# Side-chain swaps in a nanobody designed against Photobacterium structural protein P5

Target, structural protein P5 from Photobacterium: MNKNDAPRGIRNNNPLNIEFSTRNNWRGQVGSDGRFCIFQDDKFGFRAAARVLRSYQKRGINTIQSIVHTFAPSHENDSDHYANMVAKWSGYDKNKMLDVRNDDVAAKVIKAMARMEVGHKYTIGEVMEGVKLA

Starting nanobody (numbered sequentially, not by an antibody scheme): EVQLQASGGGLVQAGGSLRLSCAASRSISEFRFMGWYRQAPGKQRELVASILGSGSINYPDSVKGRFAISRDNAENTVYLQMNSLKPEDTAVYYCNTLDGTDLEFWGQGTQVTVSS

The predicted pose of the binder on its target:
Amino acid sequence: MNKNDAPRGIRNNNPLNIEFSTRNNWRGQVGSDGRFCIFQDDKFGFRAAARVLRSYQKRGINTIQSIVHTFAPSHENDSDHYANMVAKWSGYDKNKMLDVRNDDVAAKVIKAMARMEVGHKYTIGEVMEGVKLA
Amino acid sequence: EVQLQASGGGLVQAGGSLRLSCAASRSISEFRFMGWYRQAPGKQRELVASILGSGSINYPDSVKGRFAISRDNAENTVYLQMNSLKPEDTAVYYCNTLDGTDLEFWGQGTQVTVSS
Repeated sequence: MNKNDAPRGIRNNNPLNIEFSTRNNWRGQVGSDGRFCIFQDDKFGFRAAARVLRSYQKRGINTIQSIVHTFAPSHENDSDHYANMVAKWSGYDKNKMLDVRNDDVAAKVIKAMARMEVGHKYTIGEVMEGVKLA
Repeated sequence: EVQLQASGGGLVQAGGSLRLSCAASRSISEFRFMGWYRQAPGKQRELVASILGSGSINYPDSVKGRFAISRDNAENTVYLQMNSLKPEDTAVYYCNTLDGTDLEFWGQGTQVTVSS
């Protein structure tokens, strides 16, 4: 155990486990753990997630199904489960076309995705603090 | 870091076909998005074909049934097969990708001209 028992995304203030790249300098990014970004505060992790989802929307990736399969590509059954849980927890149908430029829509989806990523149920207010910065 | 080289454009008569290629300077196996955009004079750039890392493929209605996107991971290349070409398909075509860290890359444009 290299620190405490908290999930990696909680320890990194990176509730969506945004991957690190030397070509990316996210607002509030203070480092990486070798694979994932470390943020100064988790609101900056939520901000980064909102920016990612909006980039996806510009490319027509705007349903929970397509967002999840792009964001967390893995074995098809695992990504299907992830998308199903995000749909359940966000209250949006998995195949509904979403407008994530709307802060409320983005926050609901991101809140559900963060729950899948780190197992913690953030409040909509906590997520919105980051989404409004995007 | 990722360089995209688009090629295969040219002049073709209406009803003809062209195949565009977008060769990447590194492996495309972990790319999250691979797509083709076009821009005609006086118009905004528009998406005409995409393939996601999952393999999911999408086309707008204007080209559906005529255009086919594919990828060859061994060649690090994304293709756009364009059939039944029309004069309104005349545009500069660009490839665009998101890599495994959601970084965006654009290729140079390749001109497609469809004469009547």

All structures and effects were obtained by computation, not by experiment.

## 1. Phe33Lys

Our model estimated that Phe33Lys greatly diminished binding. In the starting binder, Phe33 of CDR1 lay against target Arg59 and Ile61, whereas the lysine variant could not be placed reliably. A flexible, positive side chain was probably a poor substitute for a ring between an arginine and a hydrophobic residue.

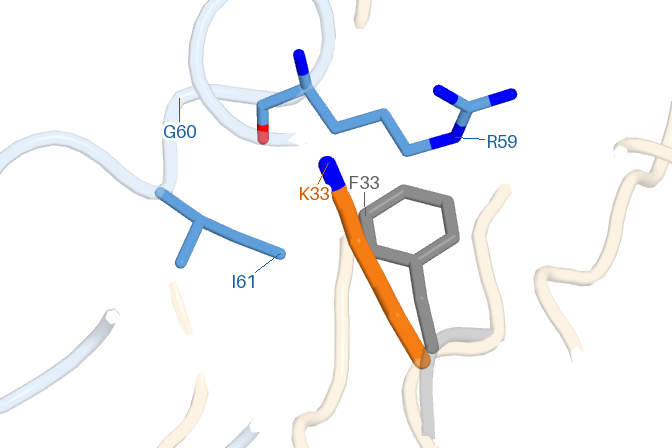
Phe33Lys overlaid on the earlier pose, with the old side chain in gray, the new one in orange and target Arg59, Gly60 and Ile61 in blue. Dashes in these pictures mark polar contacts in a single prediction; only those that persist from model to model count as bonds in the text.

## 2. Arg32Leu

Arg32Leu left the predicted hold on the target far looser than that of the starting design. Binder Arg32, in CDR1, had formed a salt bridge with target Glu19, rested against Thr70 and hydrogen-bonded to the Phe71 backbone. Leucine can make neither polar interaction, which may explain why no dependable binding mode emerged.

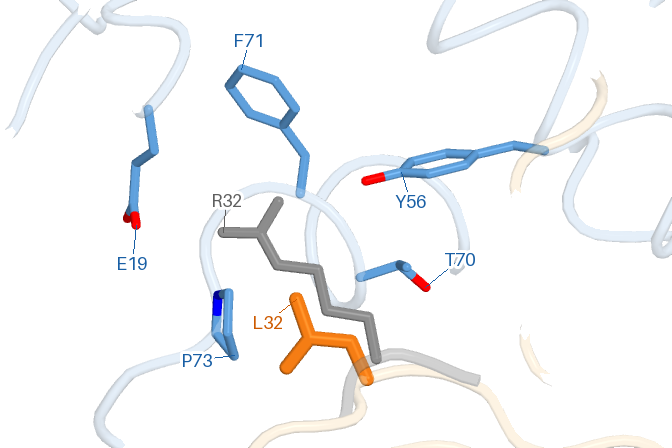
Arg32Leu overlaid on the earlier pose, near target Glu19, Thr70 and Phe71.

## 3. Arg32Tyr

With Arg32Tyr, interaction with the target was predicted to be strongly disfavoured relative to the start. The geometry of the complex was again uncertain. Although tyrosine can donate a hydrogen bond, its rigid, neutral ring apparently could not replace the flexible reach and guanidinium group of arginine.

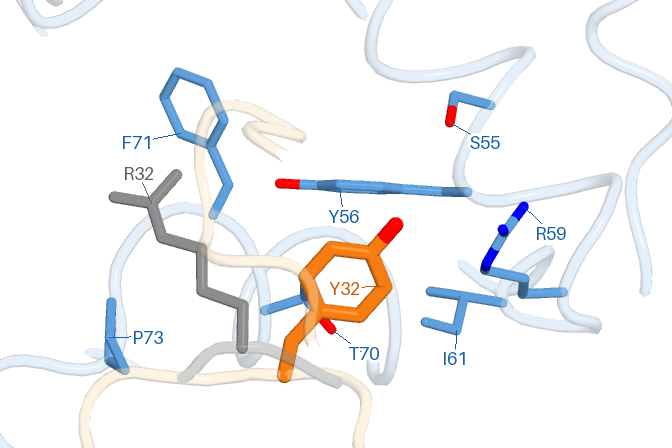
Arg32Tyr with target Tyr56, Thr70, Phe71 and neighbouring residues.

## 4. Leu103Val

Leu103Val, in CDR3, raised the predicted affinity and was carried forward. Leucine had contacted target loop residues Arg23 and Asn24. Valine touched only Arg23, while binder Glu1 gained a salt bridge to that arginine. The shorter side chain may have let this edge of the interface settle more comfortably.

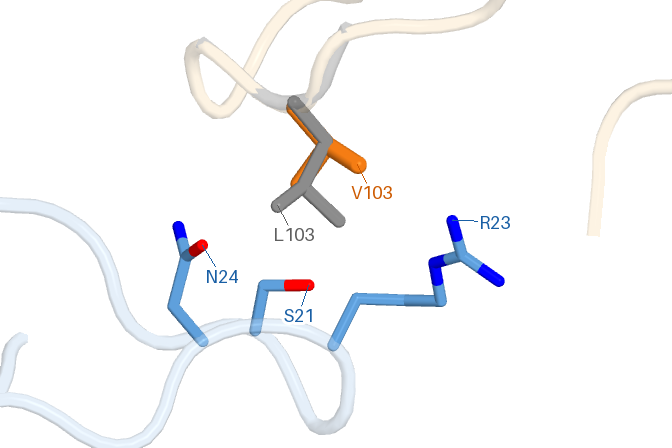
Leu103Val beside target Ser21, Arg23 and Asn24.

## 5. Gly100Asp, Thr101Glu, Glu104Met and Phe105Ile

Judged against the best design so far, the variant carrying Gly100Asp, Thr101Glu, Glu104Met and Phe105Ile had a far looser modelled hold. In the binder's CDR3, Gly100 had grazed target Glu19, Thr101 had met Ser21, Glu104 had paired with Arg59, and Phe105 had leaned on Arg23. No reliable complex was obtained. Losing the salt bridge and adding acids near target Glu19 were both plausible causes, but the swaps could not be separated.

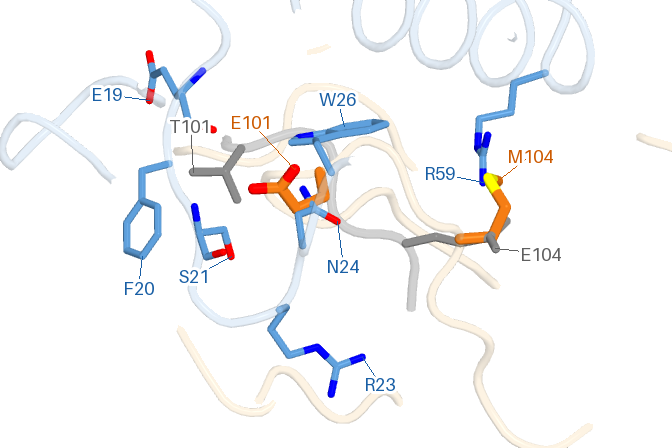
Glu104Met and Thr101Glu overlaid on the earlier pose, near target Glu19, Ser21, Arg23 and Arg59.

## 6. Asn96Gln

The Asn96Gln variant underperformed the best design so far by a wide margin in the calculations. Binder Asn96, in CDR3, had hydrogen-bonded to target Arg59, and the variant found no well-defined position on the target. Because glutamine keeps the amide, its extra length was the likely problem.

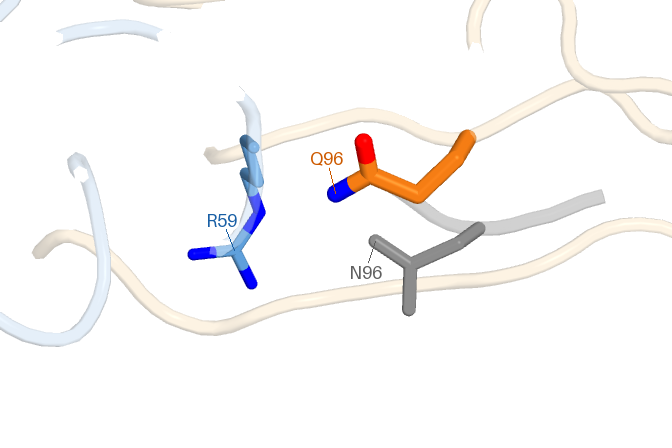
Asn96Gln beside target Arg59.

## 7. Gly100Leu

Our model estimated that Gly100Leu diminished binding. Like glycine, leucine only brushed target Glu19. Elsewhere, binder Arg32 gained a hydrogen bond to target Tyr56 but lost its salt bridge to Glu19, and binder Glu1 lost its bridge to target Arg23. The cost therefore seemed indirect, and possibly dependent on the surrounding CDR3 sequence.

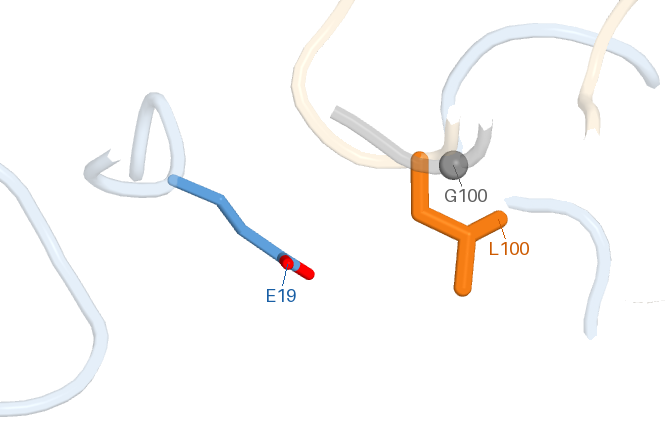
Gly100Leu beside target Glu19.

## 8. Phe33Ser, Ser54Leu, Leu98Phe and Thr101Leu

Together, Phe33Ser, Ser54Leu, Leu98Phe and Thr101Leu left the computed hold far looser than in the best design so far. Binder Phe33 had contacted target Arg59 and Ile61, Ser54 had skimmed His69, Leu98 had sat against Tyr56 and Arg59, and Thr101 had met Ser21. The new contacts could not be established. Removing one ring and adding another may have disrupted packing around target Arg59, although no single swap could be blamed.

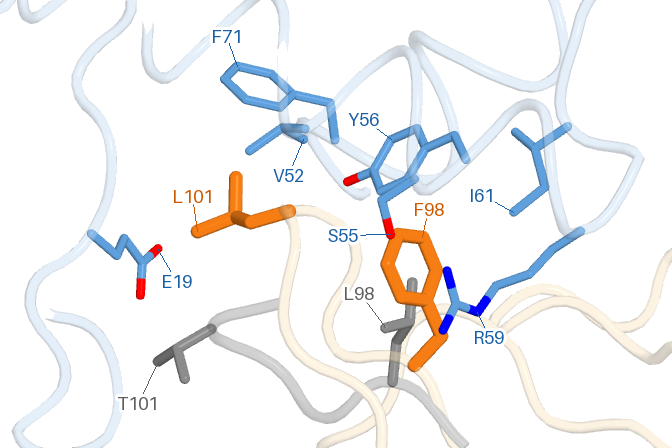
Thr101Leu and Leu98Phe overlaid on the earlier pose, near target Glu19, Tyr56 and Arg59.

## 9. Glu104Tyr

With Glu104Tyr, binding was predicted to be strongly disfavoured relative to the best design so far. Binder Glu104 had lain along target Arg59 and formed a salt bridge with it, and the variant gave no trustworthy arrangement. As in variant 5, the acid had been removed, suggesting that Arg59 needed a negative partner here.

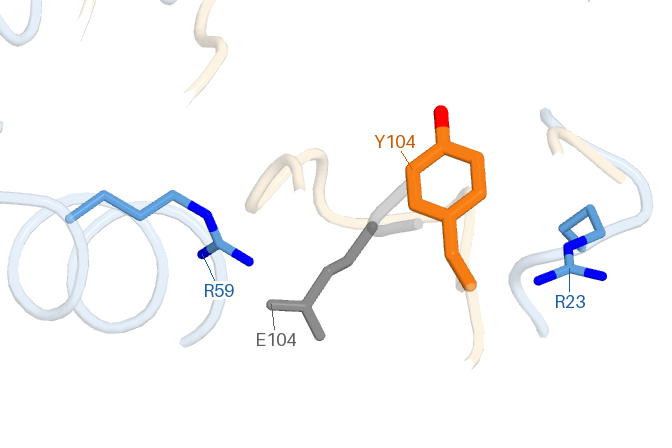
Glu104Tyr overlaid on the earlier pose, with target Arg23 and Arg59.

## 10. Phe33Tyr

Phe33Tyr sharply lowered the predicted affinity of the best design so far. Tyrosine rested against target Arg59 and Ile61 just as phenylalanine had, so the contacts did not explain the loss. One possibility was that the added hydroxyl became partly buried without a hydrogen-bonding partner.

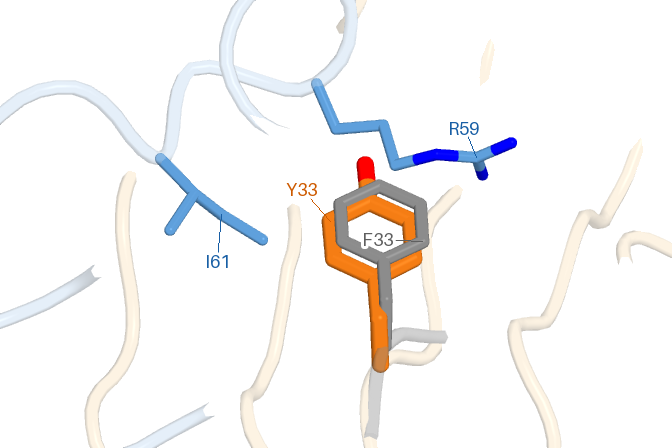
Phe33Tyr with target Arg59 and Ile61.

## 11. Asp102His

Judged against the best design so far, the Asp102His variant had a firmer modelled hold, and the swap was kept. This CDR3 aspartate had touched and hydrogen-bonded to target Tyr56, whereas histidine lay against helical residues Val52 and Phe71. A largely neutral ring probably suited that hydrophobic patch better than a carboxylate did. The gain came even though binder Arg32 lost its salt bridge to target Glu19 and its packing against Thr70.

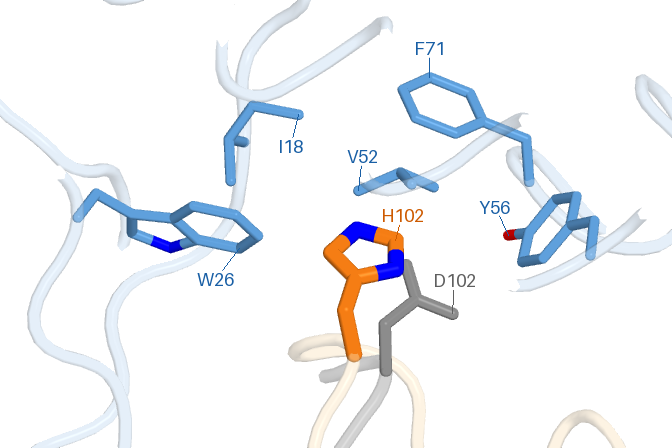
Asp102His with target Val52, Tyr56, Phe71 and neighbouring residues.

## 12. Leu52Ile

The Leu52Ile variant roughly matched the best design so far in predicted binding and was not adopted. Both side chains at this CDR2 position contacted target Ile61, as might be expected of isomers with similar hydrophobicity.

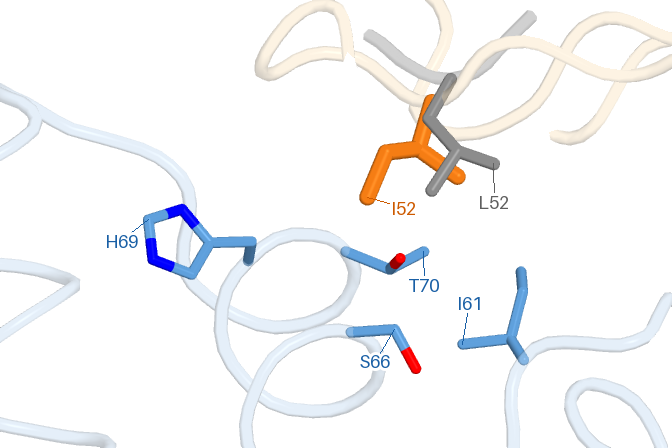
Leu52Ile with target Ile61, Ser66, His69 and Thr70.

## 13. Leu52Ile, Gly53Arg, Gly100Leu and Thr101Ala

Our model estimated that Leu52Ile, Gly53Arg, Gly100Leu and Thr101Ala together boosted binding, and all four were carried forward. In the binder's CDR2, Ile52 reached target His69 as well as Ile61, and Arg53 met Pro73 where glycine had made no lasting contact. In CDR3, Leu100 still only grazed target Glu19. Binder Ala101 lost threonine's contact with target Phe20 but kept those with Glu19 and Ser21, along with its own backbone's hydrogen bond to Asn24.

Binder Arg32 recovered its salt bridge to target Glu19 and moved off Pro73, while binder Phe33 and Ser54 gained packing against target Ile61 and His69, respectively. Broader CDR2 contact may have helped, but no single swap could be credited. Alone, Leu52Ile had been neutral, and Gly100Leu had been harmful in an earlier background.

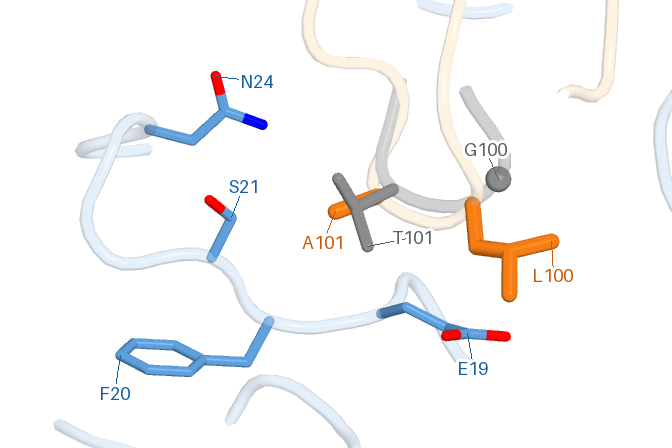
Thr101Ala and Gly100Leu with target Glu19, Phe20, Ser21 and Asn24.

## 14. Ile28Leu, Phe33Tyr, Arg53Ser and Ala101Ser

Ile28Leu, Phe33Tyr, Arg53Ser and Ala101Ser left the predicted hold far looser than in the best design so far. Binder residue 28 had no steady partner before or after, and Tyr33 kept the contacts with target Arg59 and Ile61. Binder Ser53 only skimmed target His69 and Pro73, while Ser101 added a hydrogen bond to the target's Phe20 backbone. Phe33Tyr, already damaging alone, was the likeliest cause, although reduced packing at position 53 may have contributed.

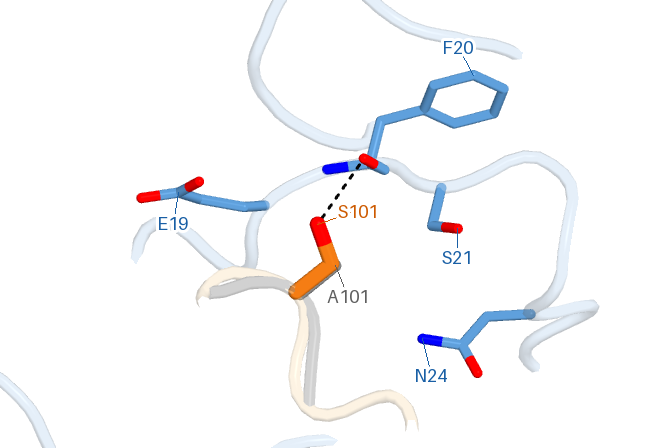
Ala101Ser with target Glu19, Phe20, Ser21 and Asn24.

## 15. Ile52Glu

With Ile52Glu, the interaction was computed to be strongly disfavoured relative to the best design so far. Glutamate still touched target Ile61 but lost the contact with His69. Since leucine and isoleucine had both been tolerated, the penalty probably came from placing a charge against a hydrophobic surface.

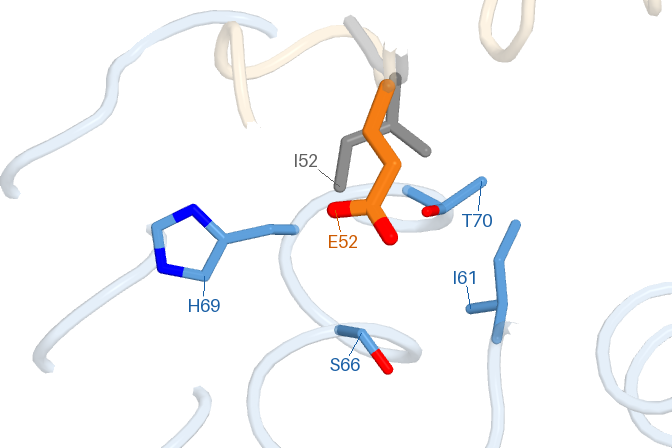
Ile52Glu with target Ile61, Ser66, His69 and Thr70.

## 16. Ile57Thr

Ile57Thr kept the predicted affinity about unchanged and was not retained. Neither side chain at this CDR2 position made a persistent contact with the target, which probably explained why a smaller, more polar residue mattered little.

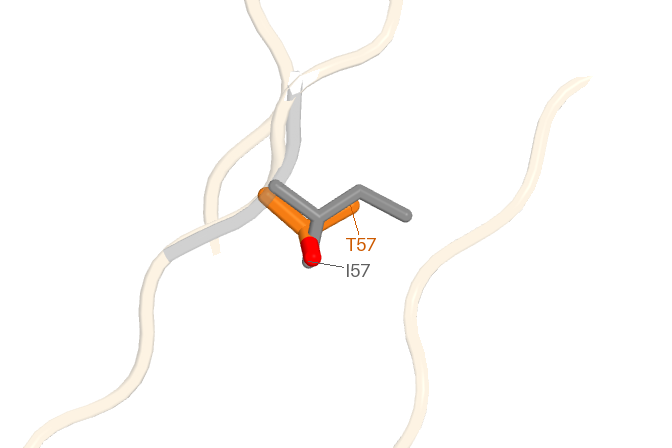
Ile57Thr, with no target residue close enough to be drawn.

## 17. Ile28Leu

Judged against the best design so far, the Ile28Leu variant had a modelled hold that was neither clearly firmer nor looser, and it was set aside. This CDR1 position did not engage the target with either residue. The swap was thus unlikely to have caused the loss in variant 14.

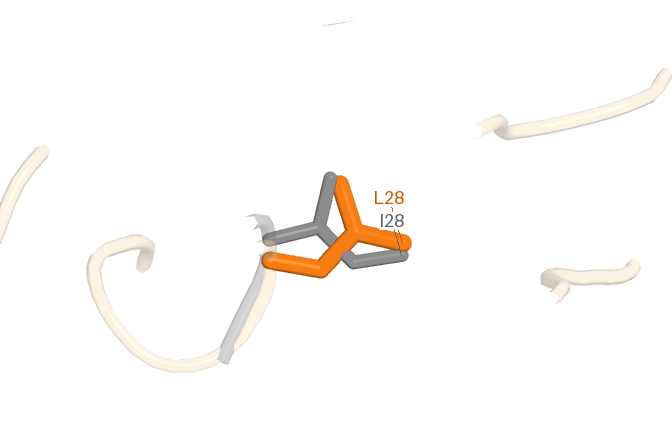
Ile28Leu, with no target residue near enough to be shown.

## 18. Ser54Phe

The Ser54Phe variant underperformed the best design so far in predicted binding. The CDR2 serine had contacted target His69, and phenylalanine extended this to Pro73, Ser74 and Glu76. The wider footprint did not account for the decline, although covering polar Ser74 and charged Glu76 with a nonpolar ring may have carried a desolvation cost.

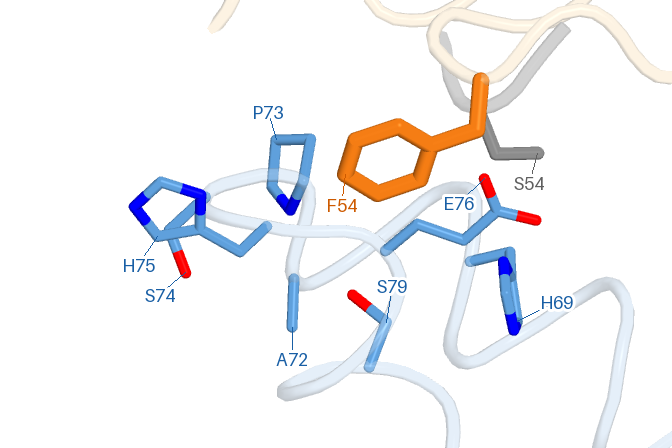
Ser54Phe with target His69, Pro73, Ser74, Glu76 and neighbouring residues.

## Final design and target preferences

The best design overall was variant 13, which differed from the start by Leu52Ile, Gly53Arg, Gly100Leu, Thr101Ala, Asp102His and Leu103Val. It was predicted to bind far better than the starting nanobody, and its interface was modelled with confidence.

Final sequence: EVQLQASGGGLVQAGGSLRLSCAASRSISEFRFMGWYRQAPGKQRELVASIIRSGSINYPDSVKGRFAISRDNAENTVYLQMNSLKPEDTAVYYCNTLDLAHVEFWGQGTQVTVSS

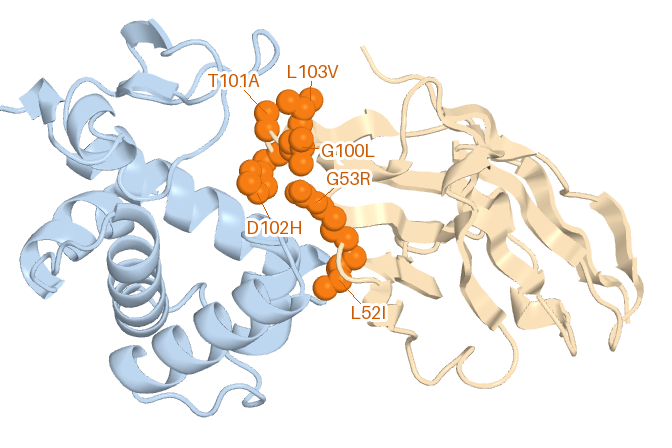
The final complex, with the target in pale blue, the binder in pale orange and the side chains that differ from the start as orange spheres.

The predictions favoured a binder that surrounded target Arg59 and its neighbours Tyr56 and Ile61 with nonpolar packing and an opposite charge. Binder Phe33, Leu98 and Glu104 supplied these, with leucine or isoleucine at position 52. Arginine was preferred at binder position 32, where it reached target Glu19 and the backbone of Thr70 and Phe71. Histidine was preferred to aspartate at 102, and in the final model it lay against target Val52, Tyr56 and Phe71 and hydrogen-bonded to Tyr56. Beside target Arg23, valine was favoured over leucine at binder position 103. Binder Arg53, Leu100 and Ala101 were supported only as part of a combination.

The predictions argued against adding a charge or even a hydroxyl at binder position 33, replacing Arg32 or Glu104, lengthening Asn96, and placing an acid at 52 or a bulky ring at 54. Swaps at binder positions 28 and 57, away from the interface, made little difference. Overall, they favoured matching the size and polarity of each side chain to its patch of the target over simply adding contacts.